# Side-chain swaps in a nanobody against a DUF2283 protein

The starting design is a 117-residue nanobody modeled against a DUF2283 domain-containing protein from Thermoproteota, with all three of its CDR loops touching the target. Structures and binding effects here all come from computation, and none has been checked by experiment.

Target sequence: MEKGLAERRPKQYYVEDIERLWIEYDRQTDTLYIYFADKNEEPEEALLVGEDIIVGVKGDKLLSITVNEFSRRIGLEKY

Starting nanobody: EVQLVESGGGLVQPGGSLRLSCVGSGRMASVKTMGWYRQAPGQEPEFLARITMFGKTDYADSVKGRFTISRDLAKSTVYLQMDYLKPEDTAVYYCNAEKQFSDSGAWGQGTQVTVSS

Computed backbone of the complex, before any changes:
């Protein structure tokens, strides 16, 4: 699939082992932390995606997704 | 490794203000929050404030309304503005970084704050 000009494929990151998924929610800051790696791994970059998502990566490997204002994104504002 | 260095402590009169600074260096991409604790002699450390990657803040009730945490991303620096200081605020103040994927965080060496006439 080629378009010729300024062609950029969307950046893709991979998850090495989905069985290492774990989730932490911080109610005080309304921040959801999603981890796809062991506690021994460290991201090399933190990339802001839009205003409310940060992804932690190491090369092409996705290590974490952090979601700001999580309750509003899933419609739980009345809680 | 993450390294943290505090500054800005000192002697201040009751009702006065101080601004603490914490400069971070090293593998900062692994840090999920930065924050402040304090410890007076003979007491357990007390959580004061923390700030997330998005700038969201969380404060201990004991300091809410008097202390403000903020950050300067370009300088990798977190600040604690302390207003209306009381003698009870006398302590060593420590900067802390909570890391993703680690059982341990990083701590600064501490800076002394003394509130006295």
């Amino acid at each position: 699939m080629e378009k010729g000009l300024a062609e950029r494929r969307p950046k893709q990151y991979y998850v090495e082992d989905i069985e290492r998924l774990w989730i932490e929610y911080d109610r005080q800051t309304d921040t959801l932390y999603i981890y796809f790696a062991d506690k021994n791994e460290e991201p090399e970059e933190a990339l802001l995606v839009g205003e409310d998502i940060i992804v932690g990566v190491k090369g092409d490997k996705l290590l974490s997704i952090t979601v700001n204002e999580f309750s509003r994104r899933i419609g739980l504002e009345k809680y | 490794e993450v390294q943290l260095v505090e500054s800005g402590g000192g002697l201040v009169q009751p009702g006065g203000s101080l601004r603490l600074s914490c400069v971070g260096s090293g593998r900062m991409a692994s840090v999920k929050t930065m924050g402040w604790y304090r410890q007076a002699p003979g007491q357990e450390p007390e959580f004061l404030a923390r700030i997330t990657m998005f700038g969201k803040t969380d404060y201990a009730d004991s300091v809410k309304g008097r202390f403000t945490i903020s950050r300067d991303l370009a300088k990798s620096t977190v600040y604690l503005q302390m207003d209306y200081l009381k003698p009870e605020d006398t302590a060593v103040y420590y900067c802390n970084a909570e890391k993703q994927f680690s059982d341990s965080g990083a701590w600064g060496q501490g800076t002394q704050v003394t509130v006295s006439s």

Residues are numbered sequentially along each chain, without an antibody numbering scheme. In CDR1, Lys32 forms a salt bridge with the target's Glu24, while Arg27, Ala29 and Ser30 meet an acidic stretch made up of the target's Glu42, Glu44 and Glu45. CDR2 lays Phe54 across the target's strands and pairs Arg50 and Lys56 with the target's Asp26 and Glu69. In CDR3, Gln100 and Phe101 rest against the target's Tyr35, flanked by charge pairs from Lys99 and Asp103.

Each variant is built on the best design so far, called the template, and compared with it.

## F54Y

Swapping Phe54 for tyrosine in CDR2 is predicted to impair binding severely. The phenylalanine packs against the target's Asp52, Ile53, Ile54, Thr66 and Asn68, but the variant has no reliable docked position. The added hydroxyl may be hard to fit against this partly hydrophobic patch. The starting design remains the template.

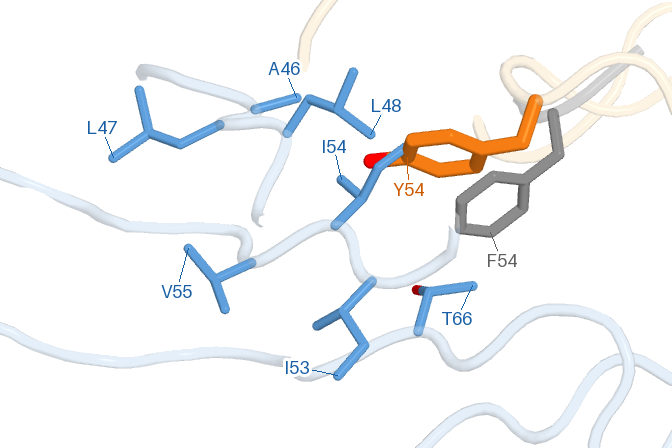
F54Y overlaid on the earlier design's pose near the target's Ile53, Ile54 and Thr66, with the old side chain gray, the new one orange and target residues blue. Only one of the repeated predictions is pictured each time, with dashes for its possible hydrogen bonds; the description keeps to bonds found in a majority of the models.

## F101Y

In CDR3, F101Y also brings a large predicted loss of binding. Phe101 sits among the target's Tyr35, Ala37, Lys39, Pro43, Leu63 and Ser64. With tyrosine, the model cannot place the nanobody confidently, so there are no new contacts to read. A longer, more polar ring may suit this site poorly, and the swap is dropped.

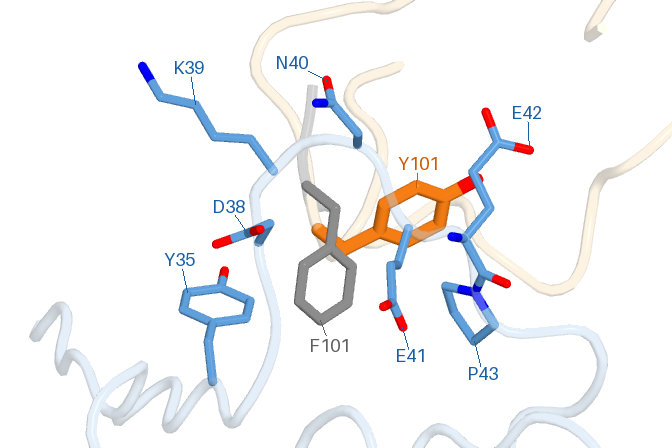
F101Y overlaid on the earlier design's pose, beside the target's Tyr35, Lys39 and Pro43.

## K99R + F101L

Together, these CDR3 swaps are predicted to improve binding. Arg99 keeps the salt bridge that lysine made with the target's Glu42. Leu101 holds on to the target's Tyr35 and Ala37 and picks up Trp22 and Glu41 in place of the ring's other partners. A branched hydrophobic side chain may fit better here, though the gain cannot be assigned to either swap alone. Both enter the template.

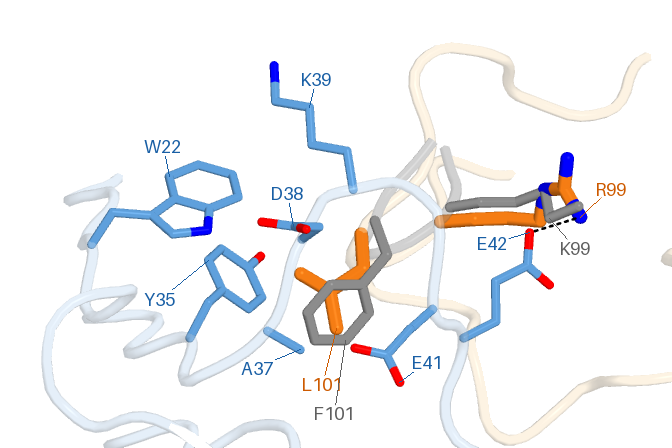
K99R + F101L with the target's Trp22, Tyr35, Ala37, Glu41 and Glu42.

## S102A

Predicted binding improves again with S102A. The CDR3 serine only grazes the target's Lys39 and Glu42, whereas alanine packs against Glu42. Nearby, the nanobody gains hydrogen bonds from Ser30 to the target's Glu42, from Asp103 to its Asn40, and between the backbones of Leu101 and its Glu41. Asp103 loses its salt bridge to the target's Lys39.

Removing the hydroxyl may let the loop settle more snugly. Ala102 is carried forward.

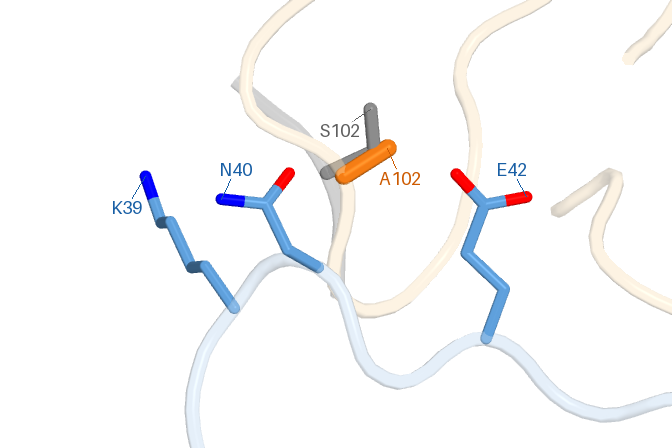
S102A beside the target's Lys39, Asn40 and Glu42.

## F54L

F54L leaves predicted binding about the same. Leucine retains the target's Asp52, Ile54 and Asn68 but gives up Ile53 and Thr66, and the nanobody's Met53 slips off the target's Ile54. A smaller hydrophobic group apparently covers enough of the patch, so an aromatic ring seems optional. With no gain, the template keeps Phe54.

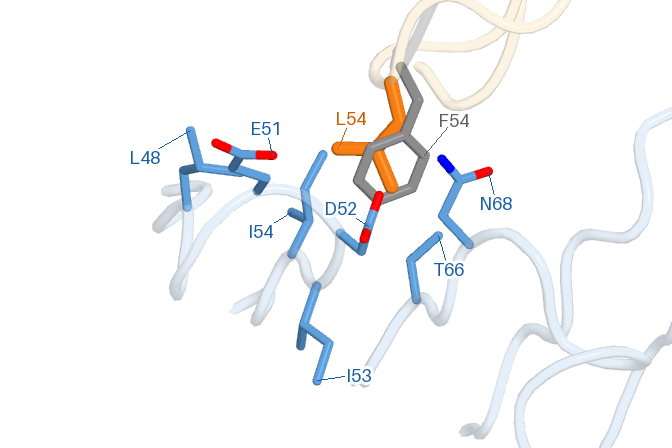
F54L against the target's Asp52, Ile54 and Asn68.

## F54W

Tryptophan at the same position is predicted to impair binding sharply. It keeps most of phenylalanine's partners and adds a hydrogen bond to the backbone of the target's Glu51. However, packing on the target's Ile53 is lost, as is that of the nanobody's Lys56 on the target's Glu69. These modest changes hardly explain so large a drop, though the double ring may be too bulky. Phe54 stays.

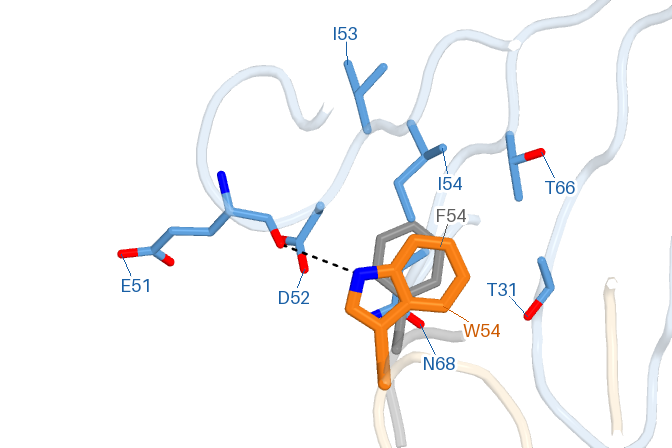
F54W among the target's Glu51, Asp52, Ile54, Thr66 and Asn68.

## A29N + R50Q

This pair, one swap in CDR1 and one in CDR2, is predicted to weaken binding greatly. In the template, Ala29 packs on the target's Glu44 and Glu45, and Arg50 pairs with its Asp26. The variant finds no dependable binding position. Losing arginine's charge is a plausible cause, but asparagine could also contribute, and neither swap is kept.

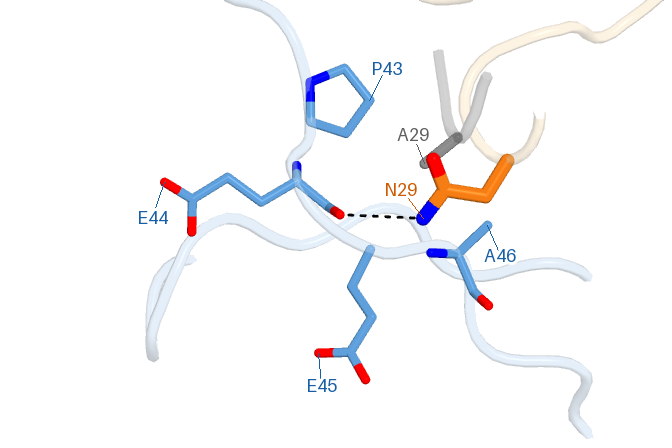
A29N near the target's Pro43, Glu44, Glu45 and Ala46.

## D58V

D58V, in CDR2, is predicted to improve binding. Valine packs on the target's Gln28 just as aspartate did, and the nanobody's Arg50 gains a hydrogen bond to that glutamine. The backbone bond between Leu101 and the target's Glu41 disappears.

Removing a negative charge near an acidic target loop may help, and it may also free Arg50 to engage the target more fully. Val58 joins the template.

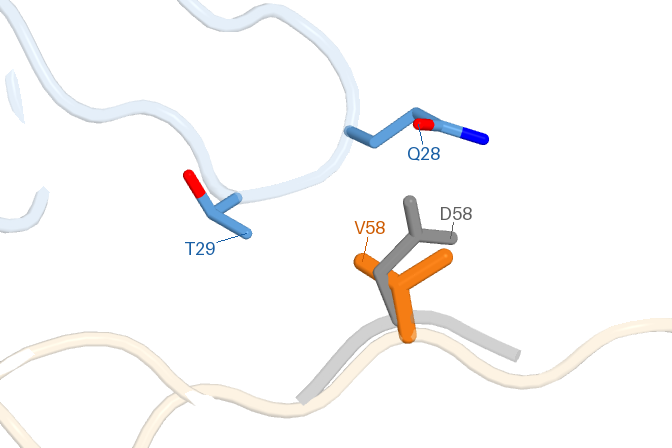
D58V beside the target's Gln28 and Thr29.

## A29Y + R99Y

Introducing these two tyrosines is predicted to impair binding. Tyr29 extends alanine's footprint to the target's Pro43 and Ala46, but Tyr99 has no lasting contact to replace the salt bridge with the target's Glu42. That glutamate loses its packing with the nanobody's Ala102 and now lies near the like charge of the nanobody's Glu1. The added CDR1 contact probably cannot offset these costs, and the template stands.

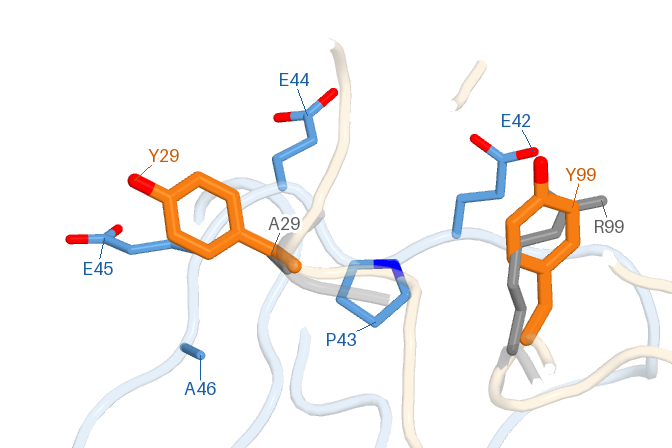
A29Y + R99Y along the target's stretch from Glu42 to Ala46.

## Q100G

Predicted binding weakens when CDR3's Gln100 becomes glycine. Glutamine packs on the target's Tyr35 and Pro43 and hydrogen-bonds to its Ser64, while glycine only brushes Tyr35. The neighboring Leu101 and Ala102 also lose hold of the target's Glu41 and Glu42, respectively. Glutamine appears both to grip the target and to steady the loop, and it is retained.

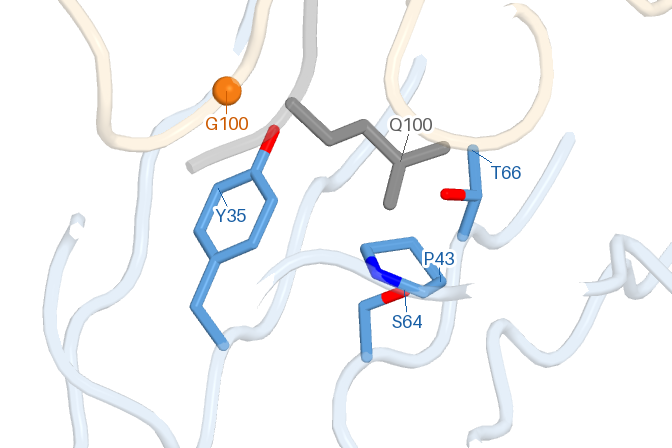
Q100G with the target's Tyr35, Pro43 and Ser64.

## F54Y on the current template

In this background, F54Y is again predicted to impair binding, though less drastically. Tyrosine now docks, packing on the target's Glu51, Asp52, Ile54 and Asn68 and hydrogen-bonding to the backbone of Ile53. It loses phenylalanine's packing on the target's Ile53 and Thr66. As with tryptophan, a new hydrogen bond does not appear to make up for a larger, more polar ring. The swap is set aside.

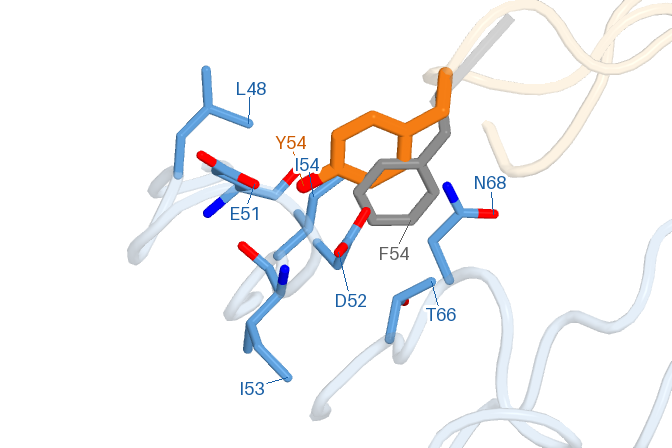
F54Y among the target's Glu51, Asp52, Ile53, Ile54 and Asn68.

## R50N + R99Y

Replacing both arginines is predicted to impair binding. Asn50 keeps neither the salt bridge to the target's Asp26 nor the hydrogen bond to its Gln28, and Tyr99 scarcely reaches its Glu42. The nanobody's Met53 and Lys56 find new contacts, but CDR3 loses packing on the target's Trp22, Tyr35 and Glu42. Two missing charge pairs are a likely reason, though their shares cannot be separated here. Both arginines stay.

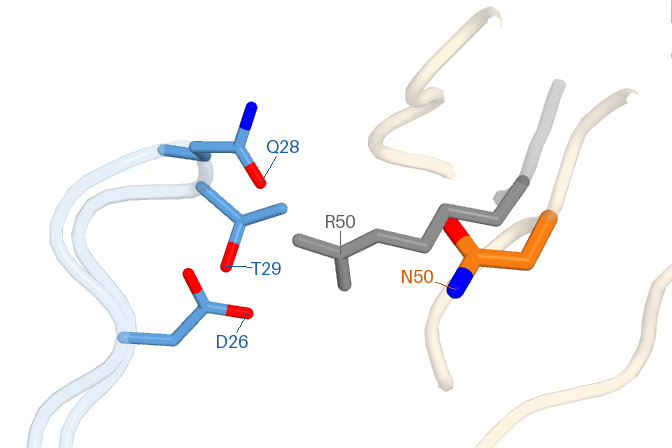
R50N near the target's Asp26, Gln28 and Thr29.

## D103S

D103S makes no appreciable difference to predicted binding. In the current template, this CDR3 aspartate only skims the target's Lys39 and Asn40, and serine likewise just skims Asn40. The position seems peripheral to the interface, and the template is unchanged.

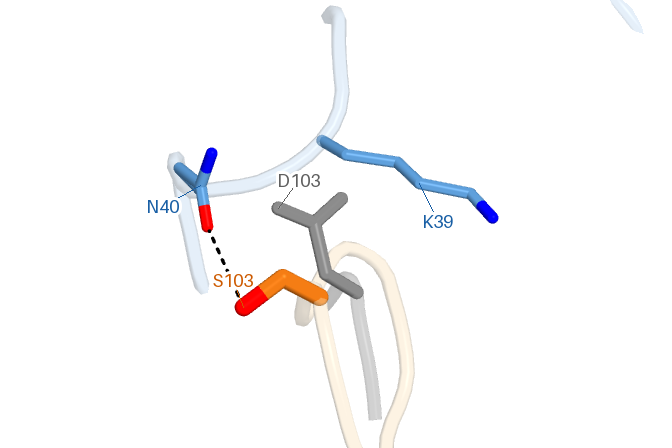
D103S beside the target's Lys39 and Asn40.

## R50F

Phenylalanine in place of Arg50 is predicted to weaken binding. The ring packs on the target's Thr29 but cannot reproduce arginine's bonds to its Asp26 and Gln28. Even with new contacts from the nanobody's Met53 and Lys56, hydrophobic bulk looks like a poor substitute for charge at this loop. Arg50 remains.

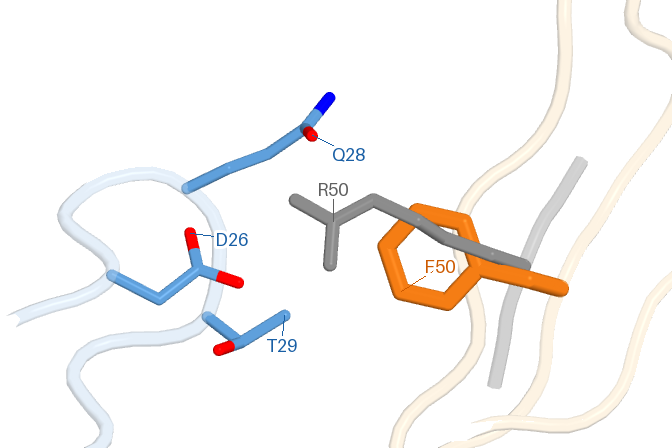
R50F against the target's Asp26, Gln28 and Thr29.

## R99N

On its own, R99N is predicted to impair binding. Short, neutral asparagine makes only a glancing contact with the target's Glu42, which loses both its salt bridge and its packing with the nanobody's Ala102. Asp103 regains its charge pair with the target's Lys39, apparently too little to compensate. Like both Tyr99 variants, this suggests that the position needs a long, positive side chain. Arg99 is kept.

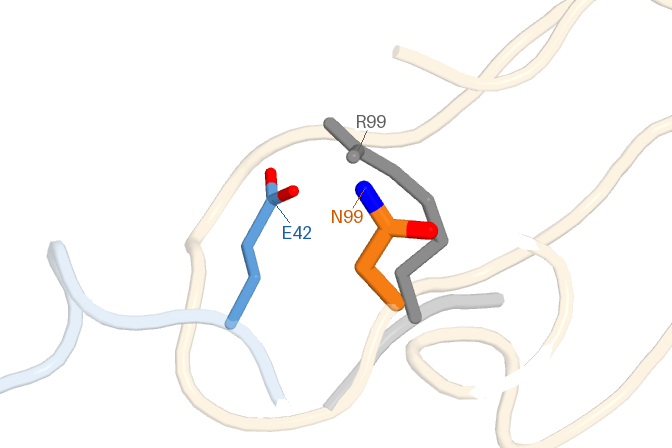
R99N facing the target's Glu42.

## S30R

A steep fall in predicted binding follows S30R in CDR1. Serine packs on the target's Glu42, while arginine instead packs on Pro43 and hydrogen-bonds to the backbone of Glu41, forming no salt bridge. The nanobody's Ala29 comes away from the target's Glu44 and Glu45, and Gln100 from its Pro43.

A positive charge might seem a natural match for this acidic stretch, but the long side chain probably displaces its neighbors. The template retains Ser30.

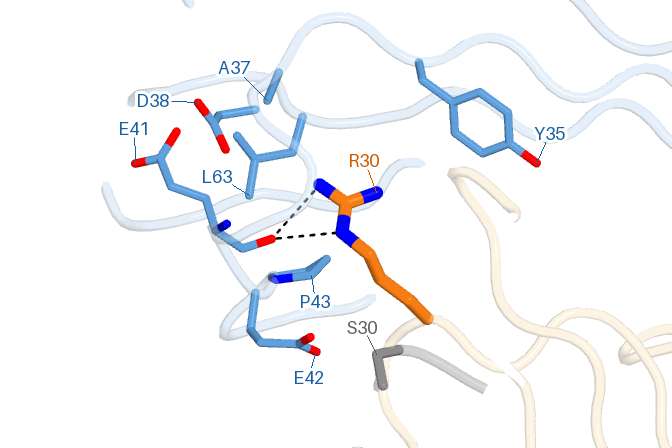
S30R near the target's Glu41, Glu42 and Pro43.

## R50N

R50N alone is also predicted to impair binding. Asparagine loses arginine's bonds to the target's Asp26 and Gln28 and makes no stable replacement. The nanobody's Lys56 also trades its salt bridge with the target's Glu69 for a hydrogen bond to the backbone of Thr29. Polarity without reach or charge seems insufficient, so the swap is not adopted.

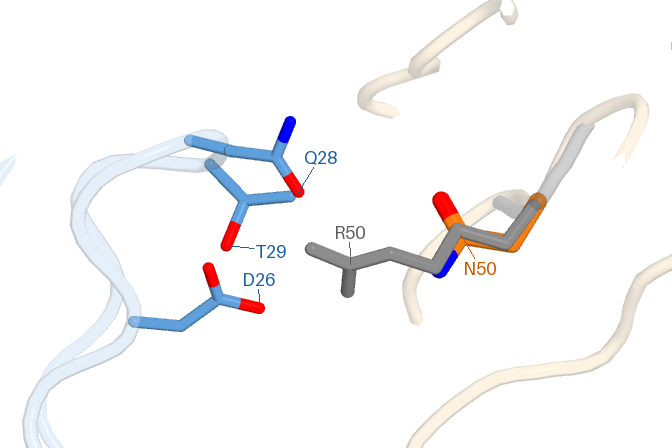
R50N with the target's Asp26, Gln28 and Thr29.

## L101Q

With L101Q, binding is predicted to weaken. Leucine in this template touches the target's Trp22, Tyr35, Ala37, Lys39 and Glu41, of which glutamine keeps only Tyr35 and Lys39. The nanobody's Ala102 leaves the target's Glu42, while Asp103 pairs with its Lys39. A polar amide probably suits the hydrophobic part of this site poorly, and Leu101 stays.

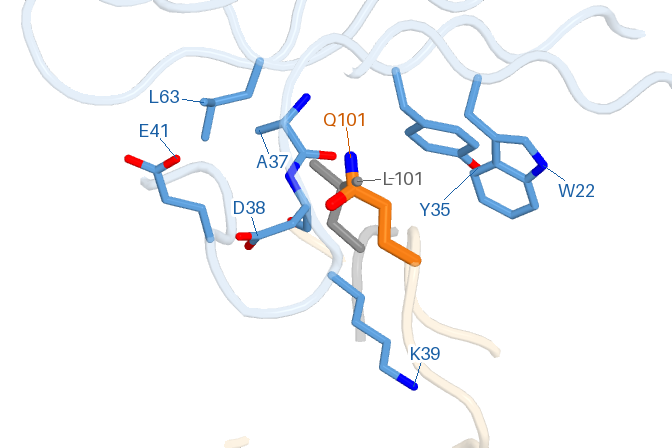
L101Q among the target's Trp22, Tyr35, Ala37, Lys39 and Glu41.

## Q100K + L101T

These adjacent CDR3 swaps are predicted to impair binding. Lys100 packs on the target's Tyr35 and bonds to it through the nanobody's backbone, but lacks glutamine's contacts with Pro43 and Ser64. Thr101 retains only the target's Lys39. Once more, Asp103 pairs with that lysine while Ala102 loses the target's Glu42. Either swap could be loosening the loop, and neither is carried forward.

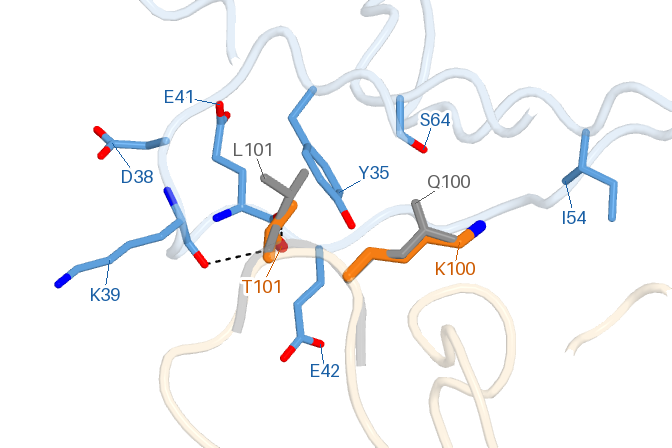
Q100K + L101T with the target's Tyr35, Lys39 and Ser64.

## The final design and what the target favors

The best design carries D58V + K99R + F101L + S102A. It is predicted to bind much better than the start, with moderate confidence in the modeled interface.

Final nanobody: EVQLVESGGGLVQPGGSLRLSCVGSGRMASVKTMGWYRQAPGQEPEFLARITMFGKTVYADSVKGRFTISRDLAKSTVYLQMDYLKPEDTAVYYCNAERQLADSGAWGQGTQVTVSS

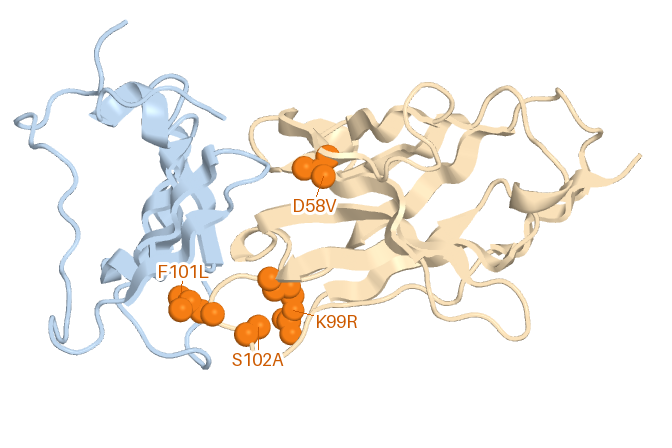
The whole final complex, with the target pale blue, the nanobody pale orange and the side chains that differ from the start as orange spheres.

The predictions favor long, positive side chains at nanobody positions 50 and 99, reaching the target's Asp26 and Glu42. Every variant that removes either charge fares worse. Lys32 and Lys56 supply further salt bridges, to the target's Glu24 and Glu69, although no swap probes them.

Two hydrophobic side chains also carry the interface. Position 54 accepts phenylalanine or leucine over the target's Ile54, and leucine at 101 suits the site around the target's Trp22, Tyr35 and Ala37. Next door, glutamine at 100 links the target's Tyr35, Pro43 and Ser64.

At the edges, the predictions favor valine over aspartate at nanobody position 58, alanine at 102 and a small residue at 30, while 103 takes aspartate or serine about equally. They argue against larger rings at 54, polar replacements at 101, glycine at 100 and arginine at 30. Even on this acidic surface, positive charge appears useful only where it can reach a partner without disturbing the packing around it.